# Side-chain changes in a nanobody designed against a Spirochaetota glutaredoxin

The site on this Spirochaetota glutaredoxin posed a problem of mixed chemistry. Aromatic and aliphatic side chains lay among charged ones, so a binder had to cover nonpolar surface without stranding a charge away from water. All structures and binding outcomes were computed, not measured.

Target sequence (possibly one domain of the protein): MNFADLPFERKIGQKSDRNIVVYALSTCGFCKKAMSFLDEEGFSYSYIHVDKIPLETKNELKKELKEKFNENVAFPFAIFDDQEHLVGFIRPDWERTLGLEKR

Starting nanobody: QVQLVETGGGLVQAGGSLRLSCAASGNISNFLNVGWYRQAPGKQRELVAAITSGGSTYYADSVQGRFTISRDNAKNAVYLQMNSLTPEDTAVYFCNAGRISGYSPGRLENYWGQGTQVTVSS

Co-folded model of the target and the binder:
């Protein structure tokens, strides 16, 4: 599939040095919490609400994500720098991945 | 495949105004954001302003209230109106645009123009 044709949206913050892509459902509470966390921390990121695309496209997308990351797809599904991924919103995991673990 | 070309740079006196233009050679309908960075001699490149496909804008604190970003989708162009310029705005200004890669679900591809010099004299 051509990912550039999917209806991604962008949020811009002062921290634009990471490539963050979030696959979400528009009604998902953990998806909203994850993106609110990114907003509060000032990260730029791209996101898509996969419940708003055609079912065939959603199924193909989930298959490609599963193949690339060797992971069953659940939401939020976040990709960092085209390499790391996290499934669900577990704040300590997101903080560690984003280099925010400080005392 | 997409080329960005900046115009509108030049020499201006402090307090003056300039309007930068960025023309894209390809279709930018799937671009998520377009924006402007600048780099002064001896400094790191910094994000100045950006506008998303949804129309949301971002401005660095140093330019808030003086600079205005806008886009014209019919002309495939992005503009930066720069008012109340000071010598500290002297830099090379770069147009930037980003979109998700067509072949990777996690990659944001960035496109850059060649830059245009803005020099503000006292």
């Amino acid at each position: 599939m051509n990912f550039a044709d999917l209806p991604f949206e962008r949020k811009i913050g002062q921290k634009s040095d990471r490539n963050i892509v979030v696959y979400a459902l528009s009604t998902c509470g953990f998806c909203k919490k994850a993106m609110s966390f990114l907003d509060e921390e000032g990260f730029s990121y791209s996101y898509i609400h996969v419940d708003k695309i055609p079912l065939e496209t959603k199924n193909e997308l989930k298959k490609e994500l599963k193949e690339k990351f060797n992971e069953n797809v659940a939401f939020p599904f976040a990709i960092f720098d085209d390499q790391e991924h996290l499934v669900g919103f577990i704040r300590p995991d997101w903080e560690r991945t984003l280099g925010l673990e400080k005392r | 495949q997409v080329q960005l070309v900046e115009t509108g740079g030049g020499l201006v006196q402090a307090g003056g105004s300039l309007r930068l233009s960025c023309a894209a050679s390809g279709n930018i309908s799937n671009f998520l954001n377009v924006g402007w960075y600048r780099q002064a001699p001896g400094k790191q490149r910094e994000l100045v302003a950006a506008i998303t496909s949804g129309g949301s804008t971002y401005y660095a604190d140093s330019v808030q209230g003086r600079f205005t970003i806008s886009r014209d989708n019919a002309k495939n162009a992005v503009y930066l109106q720069m008012n109340s310029l000071t010598p500290e705005d002297t830099a090379v200004y770069f147009c930037n645009a980003g979109r998700i890669s067509g072949y990777s679900p996690g990659r944001l591809e960035n496109y850059w123009g060649q830059g245009t010099q803005v020099t503000v004299s006292s």

Numbering ran sequentially along each chain, not by an antibody scheme. In the starting model, the binder's CDR1 lay against target Phe8 and Arg10, and CDR2 against Arg10, Ile12 and Gly13. CDR3 covered a nonpolar patch around target Phe3 and reached Asp82. Each round changed the baseline, the best design up to that point.

## 1. Y103L and P105D

The Y103L/P105D variant was predicted to bind less avidly than the baseline. In CDR3, Pro105 had rested against target Phe3, Tyr23, Leu65, Lys68 and Ile79. Asp105 gave up this packing and lay near the like charge of target Asp82.

The loop appeared to rearrange. Leu103, replacing a peripheral tyrosine, reached target Phe3, Thr57, Glu60 and Leu61, while binder Gly102 lost its backbone hydrogen bond to Phe3. A carboxylate plausibly suited the nonpolar patch poorly, although the two changes were not separated.

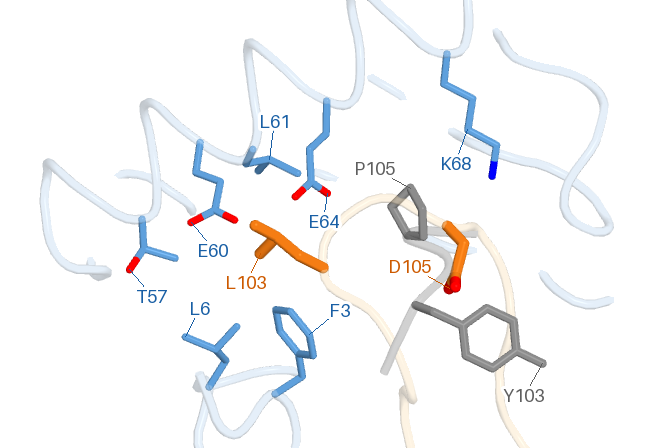
Y103L and P105D near target Phe3, Leu61, Glu64 and Lys68, with old side chains in gray, new ones in orange and target residues in blue. Each close-up shows one of several predicted models, with close polar atoms joined by dashes; the text follows the consensus of the predictions, so the two can differ.

## 2. Y58E and S101H

Y58E with S101H seemed unfavorable to modelled binding. The CDR2 residue Tyr58 had covered target Ile12 and Gly13, whereas Glu58 made no lasting contact. In CDR3, His101 only grazed target Phe3 and Ala4, as serine had. Loss of the aromatic ring was the likelier cause.

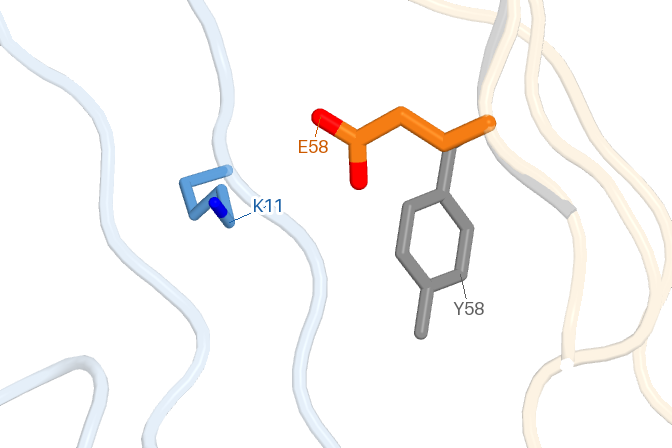
Y58E near target Lys11, with the old binder superimposed on the new pose.

## 3. I100V

In silico, the I100V variant's affinity declined relative to the baseline. Ile100 in CDR3 had bridged target Phe3, Phe8 and Val21, but valine kept only Phe8. Removing one carbon apparently left this hydrophobic cluster underfilled.

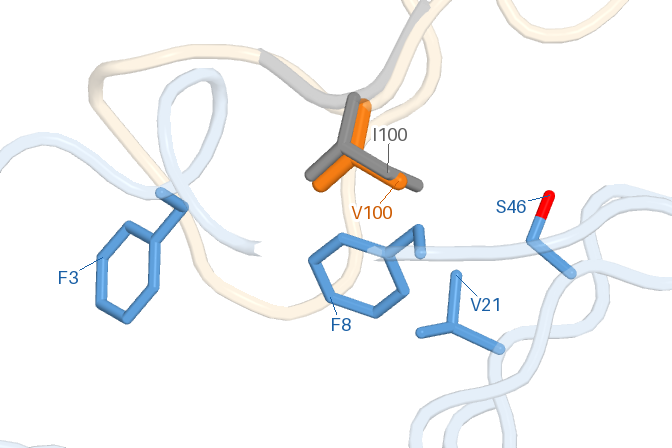
I100V among target Phe3, Phe8, Val21 and Ser46.

## 4. S101E

S101E was best regarded as neutral for predicted binding. Like serine, Glu101 merely brushed target Phe3 and Ala4, so its charge could presumably stay in water. Binder Ile100 lost contact with target Val21 at no evident cost.

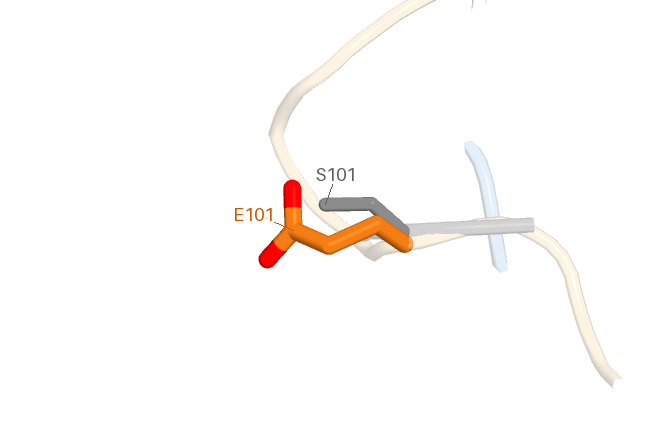
S101E, with no target residue close enough to be drawn.

## 5. N33Q and S101M

N33Q with S101M gave a binder likely on par with the baseline. In CDR1, Asn33 had leaned on target Arg10, and the longer glutamine hydrogen-bonded to it and reached Ile12. Met101 stayed at the margin. The added contacts brought no net benefit, and neither change was kept.

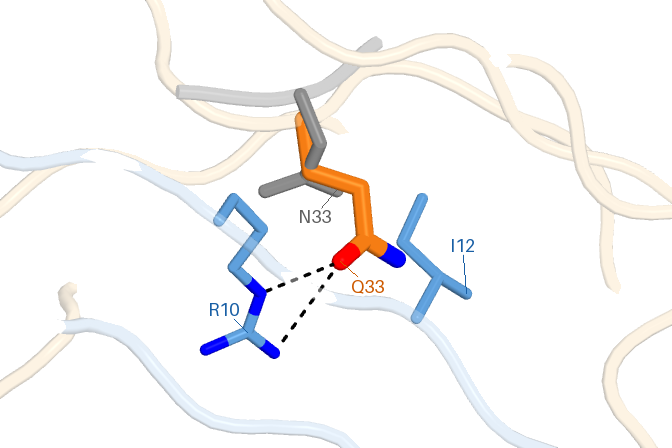
N33Q beside target Arg10 and Ile12.

## 6. Y103F

Following Y103F, the nanobody was expected to bind about as strongly as before. Either ring at this CDR3 position only skimmed target Phe3, suggesting that the tyrosine hydroxyl had contributed little.

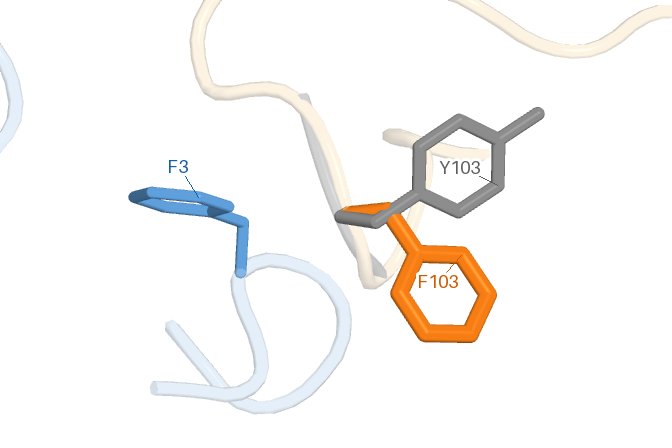
Y103F beside target Phe3.

## 7. R107H and L108Q

The R107H/L108Q variant was likely to bind about as well as the baseline. His107 still touched target Asp82 and hydrogen-bonded to Asn19, but lacked the arginine's salt bridge. Gln108, replacing a loosely engaged leucine, hydrogen-bonded to target Arg10 and Ser46 and, through backbone, to Asn19. These CDR3 gains may only have offset the lost ion pair and the cost of removing water from polar groups.

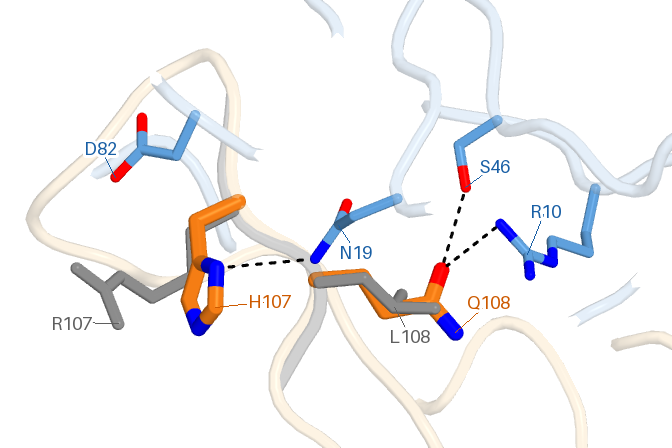
R107H and L108Q with target Arg10, Asn19, Ser46 and Asp82.

## 8. Y103D and S104N

Y103D with S104N appeared favorable to computed binding, and the pair entered the baseline. Asp103 remained at the edge of target Phe3, and Asn104 kept the hydrogen bond that serine had made to target Asp82. Binder Pro105 no longer packed against target Tyr23, although their backbone hydrogen bond persisted. The contacts did not explain the gain, and neither change could be credited alone.

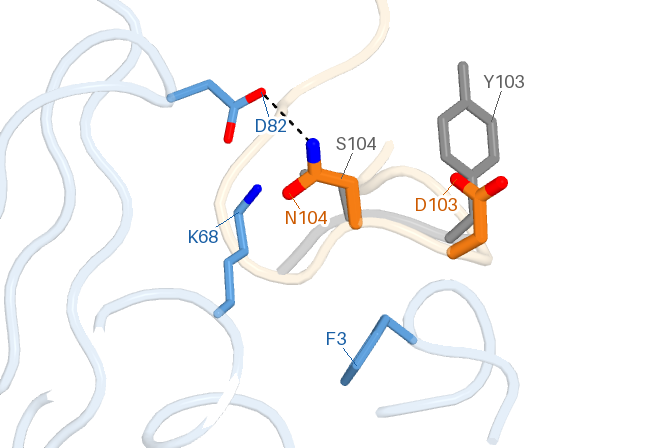
Y103D and S104N near target Phe3, Lys68 and Asp82.

## 9. L32Q and I100F

With L32Q and I100F, modelled affinity fell far below the baseline. In CDR1, Gln32 exchanged leucine's packing against target Phe8 and Arg10 for a hydrogen bond to Ser46, and binder Asn33 also left Arg10. Phe100 touched target Phe8, Val21 and Ser46 but, like valine earlier, missed Phe3. The rigid ring may have fitted the cluster badly and displaced CDR1, though its effect was not isolated.

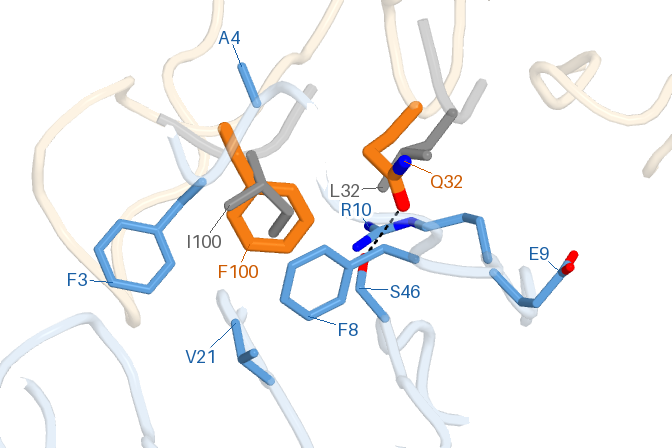
L32Q and I100F with target Phe3, Phe8, Arg10, Val21 and Ser46.

## 10. L32Q and T52D

L32Q with T52D amounted to a large downgrade in predicted binding. This time Gln32 preserved the packing against target Phe8 and Arg10. In CDR2, Thr52 had fitted against target Arg10 and Ile12, whereas aspartate hardly reached Arg10 and formed no salt bridge. That pointed to position 52 as the likelier source of the loss.

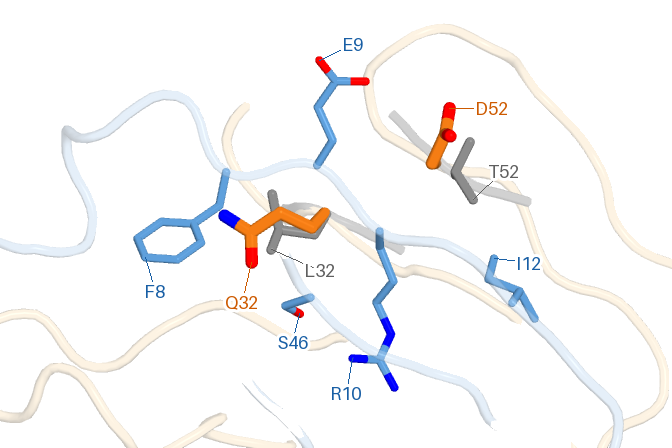
L32Q and T52D with target Phe8, Glu9, Arg10 and Ile12.

## 11. D103Q and P105T

D103Q with P105T yielded a binder expected to match the baseline, which was retained. Gln103 had no persistent target contact. Thr105 lost target Lys68 but kept proline's packing against Phe3 and Leu65 and the backbone hydrogen bond to Tyr23. Nearby, binder Asn104 lost its bond to target Asp82, and Ile100 traded target Val21 for Ala4. Unlike aspartate, a compact, uncharged residue seemed acceptable at 105.

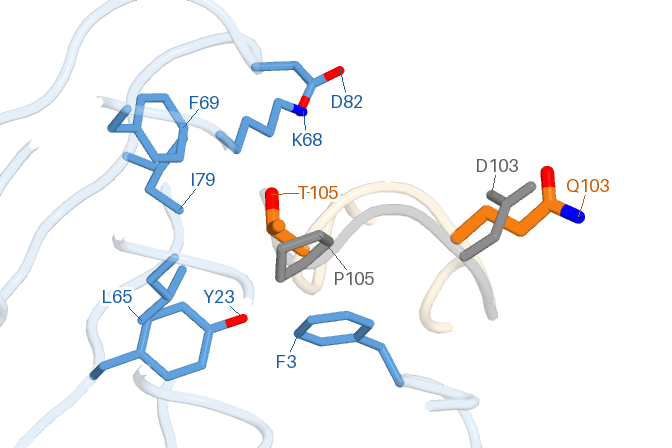
D103Q and P105T near target Phe3, Tyr23, Leu65, Lys68 and Asp82.

## 12. T52D

After T52D alone, the nanobody was predicted to bind far more weakly. Threonine's close fit against target Arg10 and Ile12 dwindled to glancing contact, so this change could account for round 10 by itself. Aspartate lacks threonine's methyl group and is costly to desolvate, which probably made it a poor neighbor for Ile12.

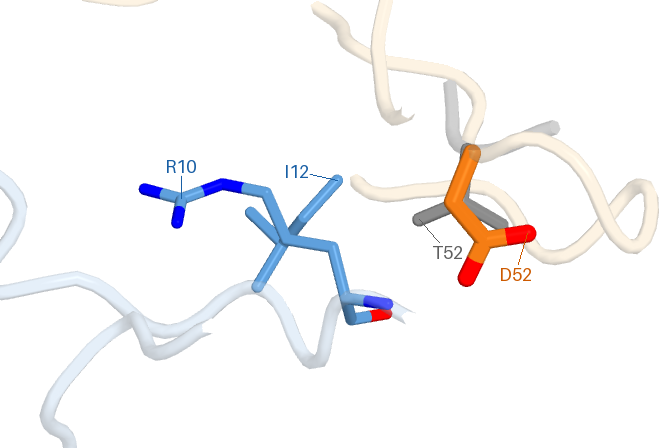
T52D beside target Arg10 and Ile12.

## 13. L32Q and G98L

The L32Q/G98L variant was predicted to bind more avidly than the baseline and replaced it. Gln32 maintained contact with target Phe8 and Arg10. In CDR3, Gly98 had made no stable contact, but leucine settled against Arg10, whose long side chain offers nonpolar surface.

Binder Asn104 gained target Lys68, and Leu108 exchanged a backbone hydrogen bond to target Asn19 for packing against Asn19 and Val21. Filling the space at 98 was a plausible but unproven cause of the gain. Gln32 was evidently tolerable here, which shifted suspicion in round 9 toward Phe100.

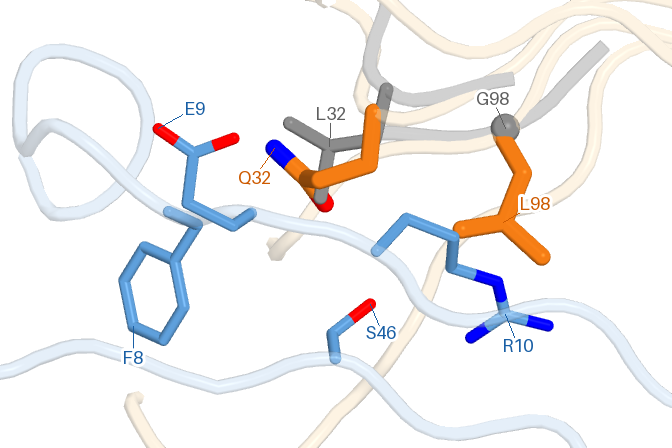
L32Q and G98L with target Phe8, Glu9, Arg10 and Ser46.

## 14. T52D and N110T

Placed in the new baseline, T52D with N110T seemed strongly unfavorable to modelled binding. Asp52 lost target Ile12 and scarcely met Arg10, and binder Tyr58 withdrew from target Gly13 and Gln14. In CDR3, Thr110 gave up only a faint contact with target Asn19. The disturbance therefore appeared to center on CDR2.

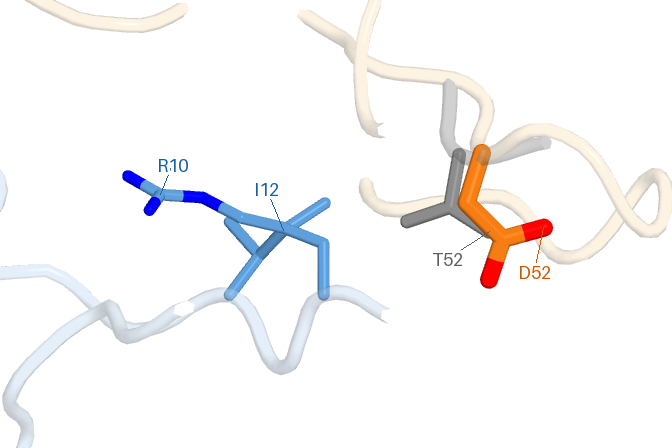
T52D with target Arg10 and Ile12.

## 15. T52D

With T52D as the only change, computed affinity dropped steeply relative to the baseline. Asp52 held neither target Arg10 nor Ile12. Binder Gln32 lost Arg10, and Tyr58 again lost target Gly13 and Gln14. N110T was thus not needed for the preceding loss, and Thr52 seemed to help seat its neighbors.

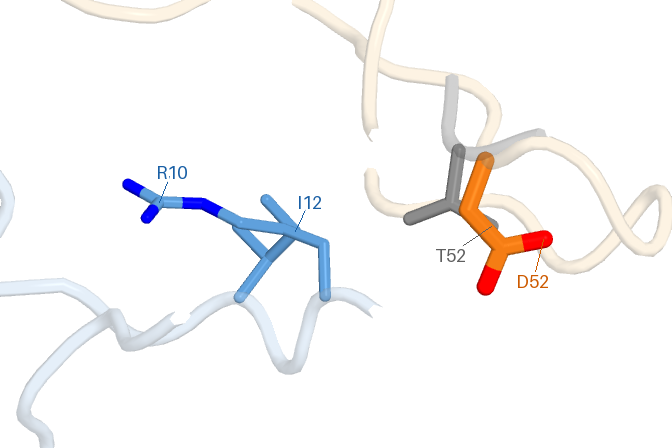
T52D near target Arg10 and Ile12.

## 16. N33S

N33S registered as an upgrade to predicted binding and was carried forward. In this baseline, Asn33 of CDR1 had pressed against target Arg10 and Ile12, while serine touched them only lightly. The contacts alone did not account for the gain. A smaller residue might have eased crowding around Arg10, now also flanked by binder Leu98; the larger glutamine had been tolerated only in a design with Gly98.

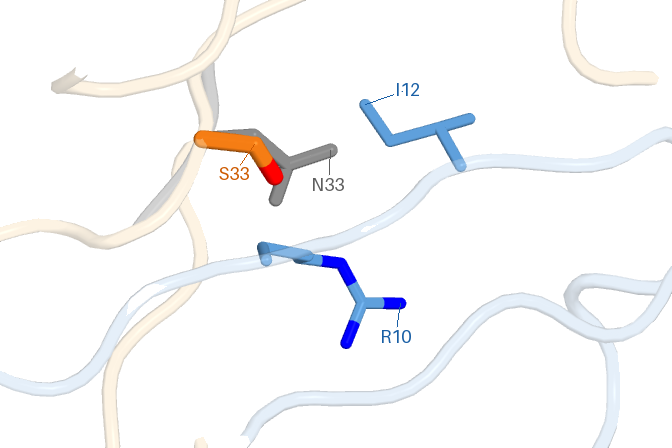
N33S beside target Arg10 and Ile12.

## The final design and what the target favored

The best design came from round 16 and carried L32Q, N33S, G98L, Y103D and S104N. It was predicted to bind far better than the starting nanobody, with a confidently modelled interface.

Final nanobody: QVQLVETGGGLVQAGGSLRLSCAASGNISNFQSVGWYRQAPGKQRELVAAITSGGSTYYADSVQGRFTISRDNAKNAVYLQMNSLTPEDTAVYFCNALRISGDNPGRLENYWGQGTQVTVSS

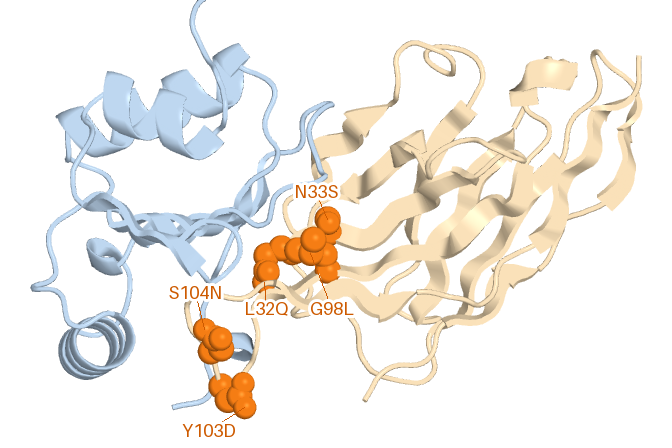
The whole final complex, with the target in pale blue, the binder in pale orange and side chains that differ from the start as orange spheres.

The predictions favored close packing in two regions. Around target Phe3, the binder's position 100 was best served by isoleucine, which also reached Ala4, Phe8 and Val21. Position 105 suited a compact, uncharged residue, proline or threonine, against target Phe3 and Leu65. Backbone hydrogen bonds from binder Gly102 to target Phe3 and from binder Pro105 to target Tyr23 accompanied this packing.

Around target Arg10 and Ile12, the models favored the binder's threonine at 52, tyrosine at 58 and a small serine at 33. Leu98 and Gln32 were favored as a pair, as were Asp103 and Asn104, the latter hydrogen-bonding to target Asp82. Binder positions 101 and 103 were peripheral and accepted varied side chains, including acids.

The predictions argued most clearly against aspartate at binder position 52, despite the nearby target arginine, and against shortening Ile100. Glu58, Asp105 and Phe100 were also disfavored, though each was seen only alongside another change. Extra hydrogen bonds did not in themselves improve predicted binding, whereas replacing a well-packed side chain with a carboxylate consistently accompanied a loss.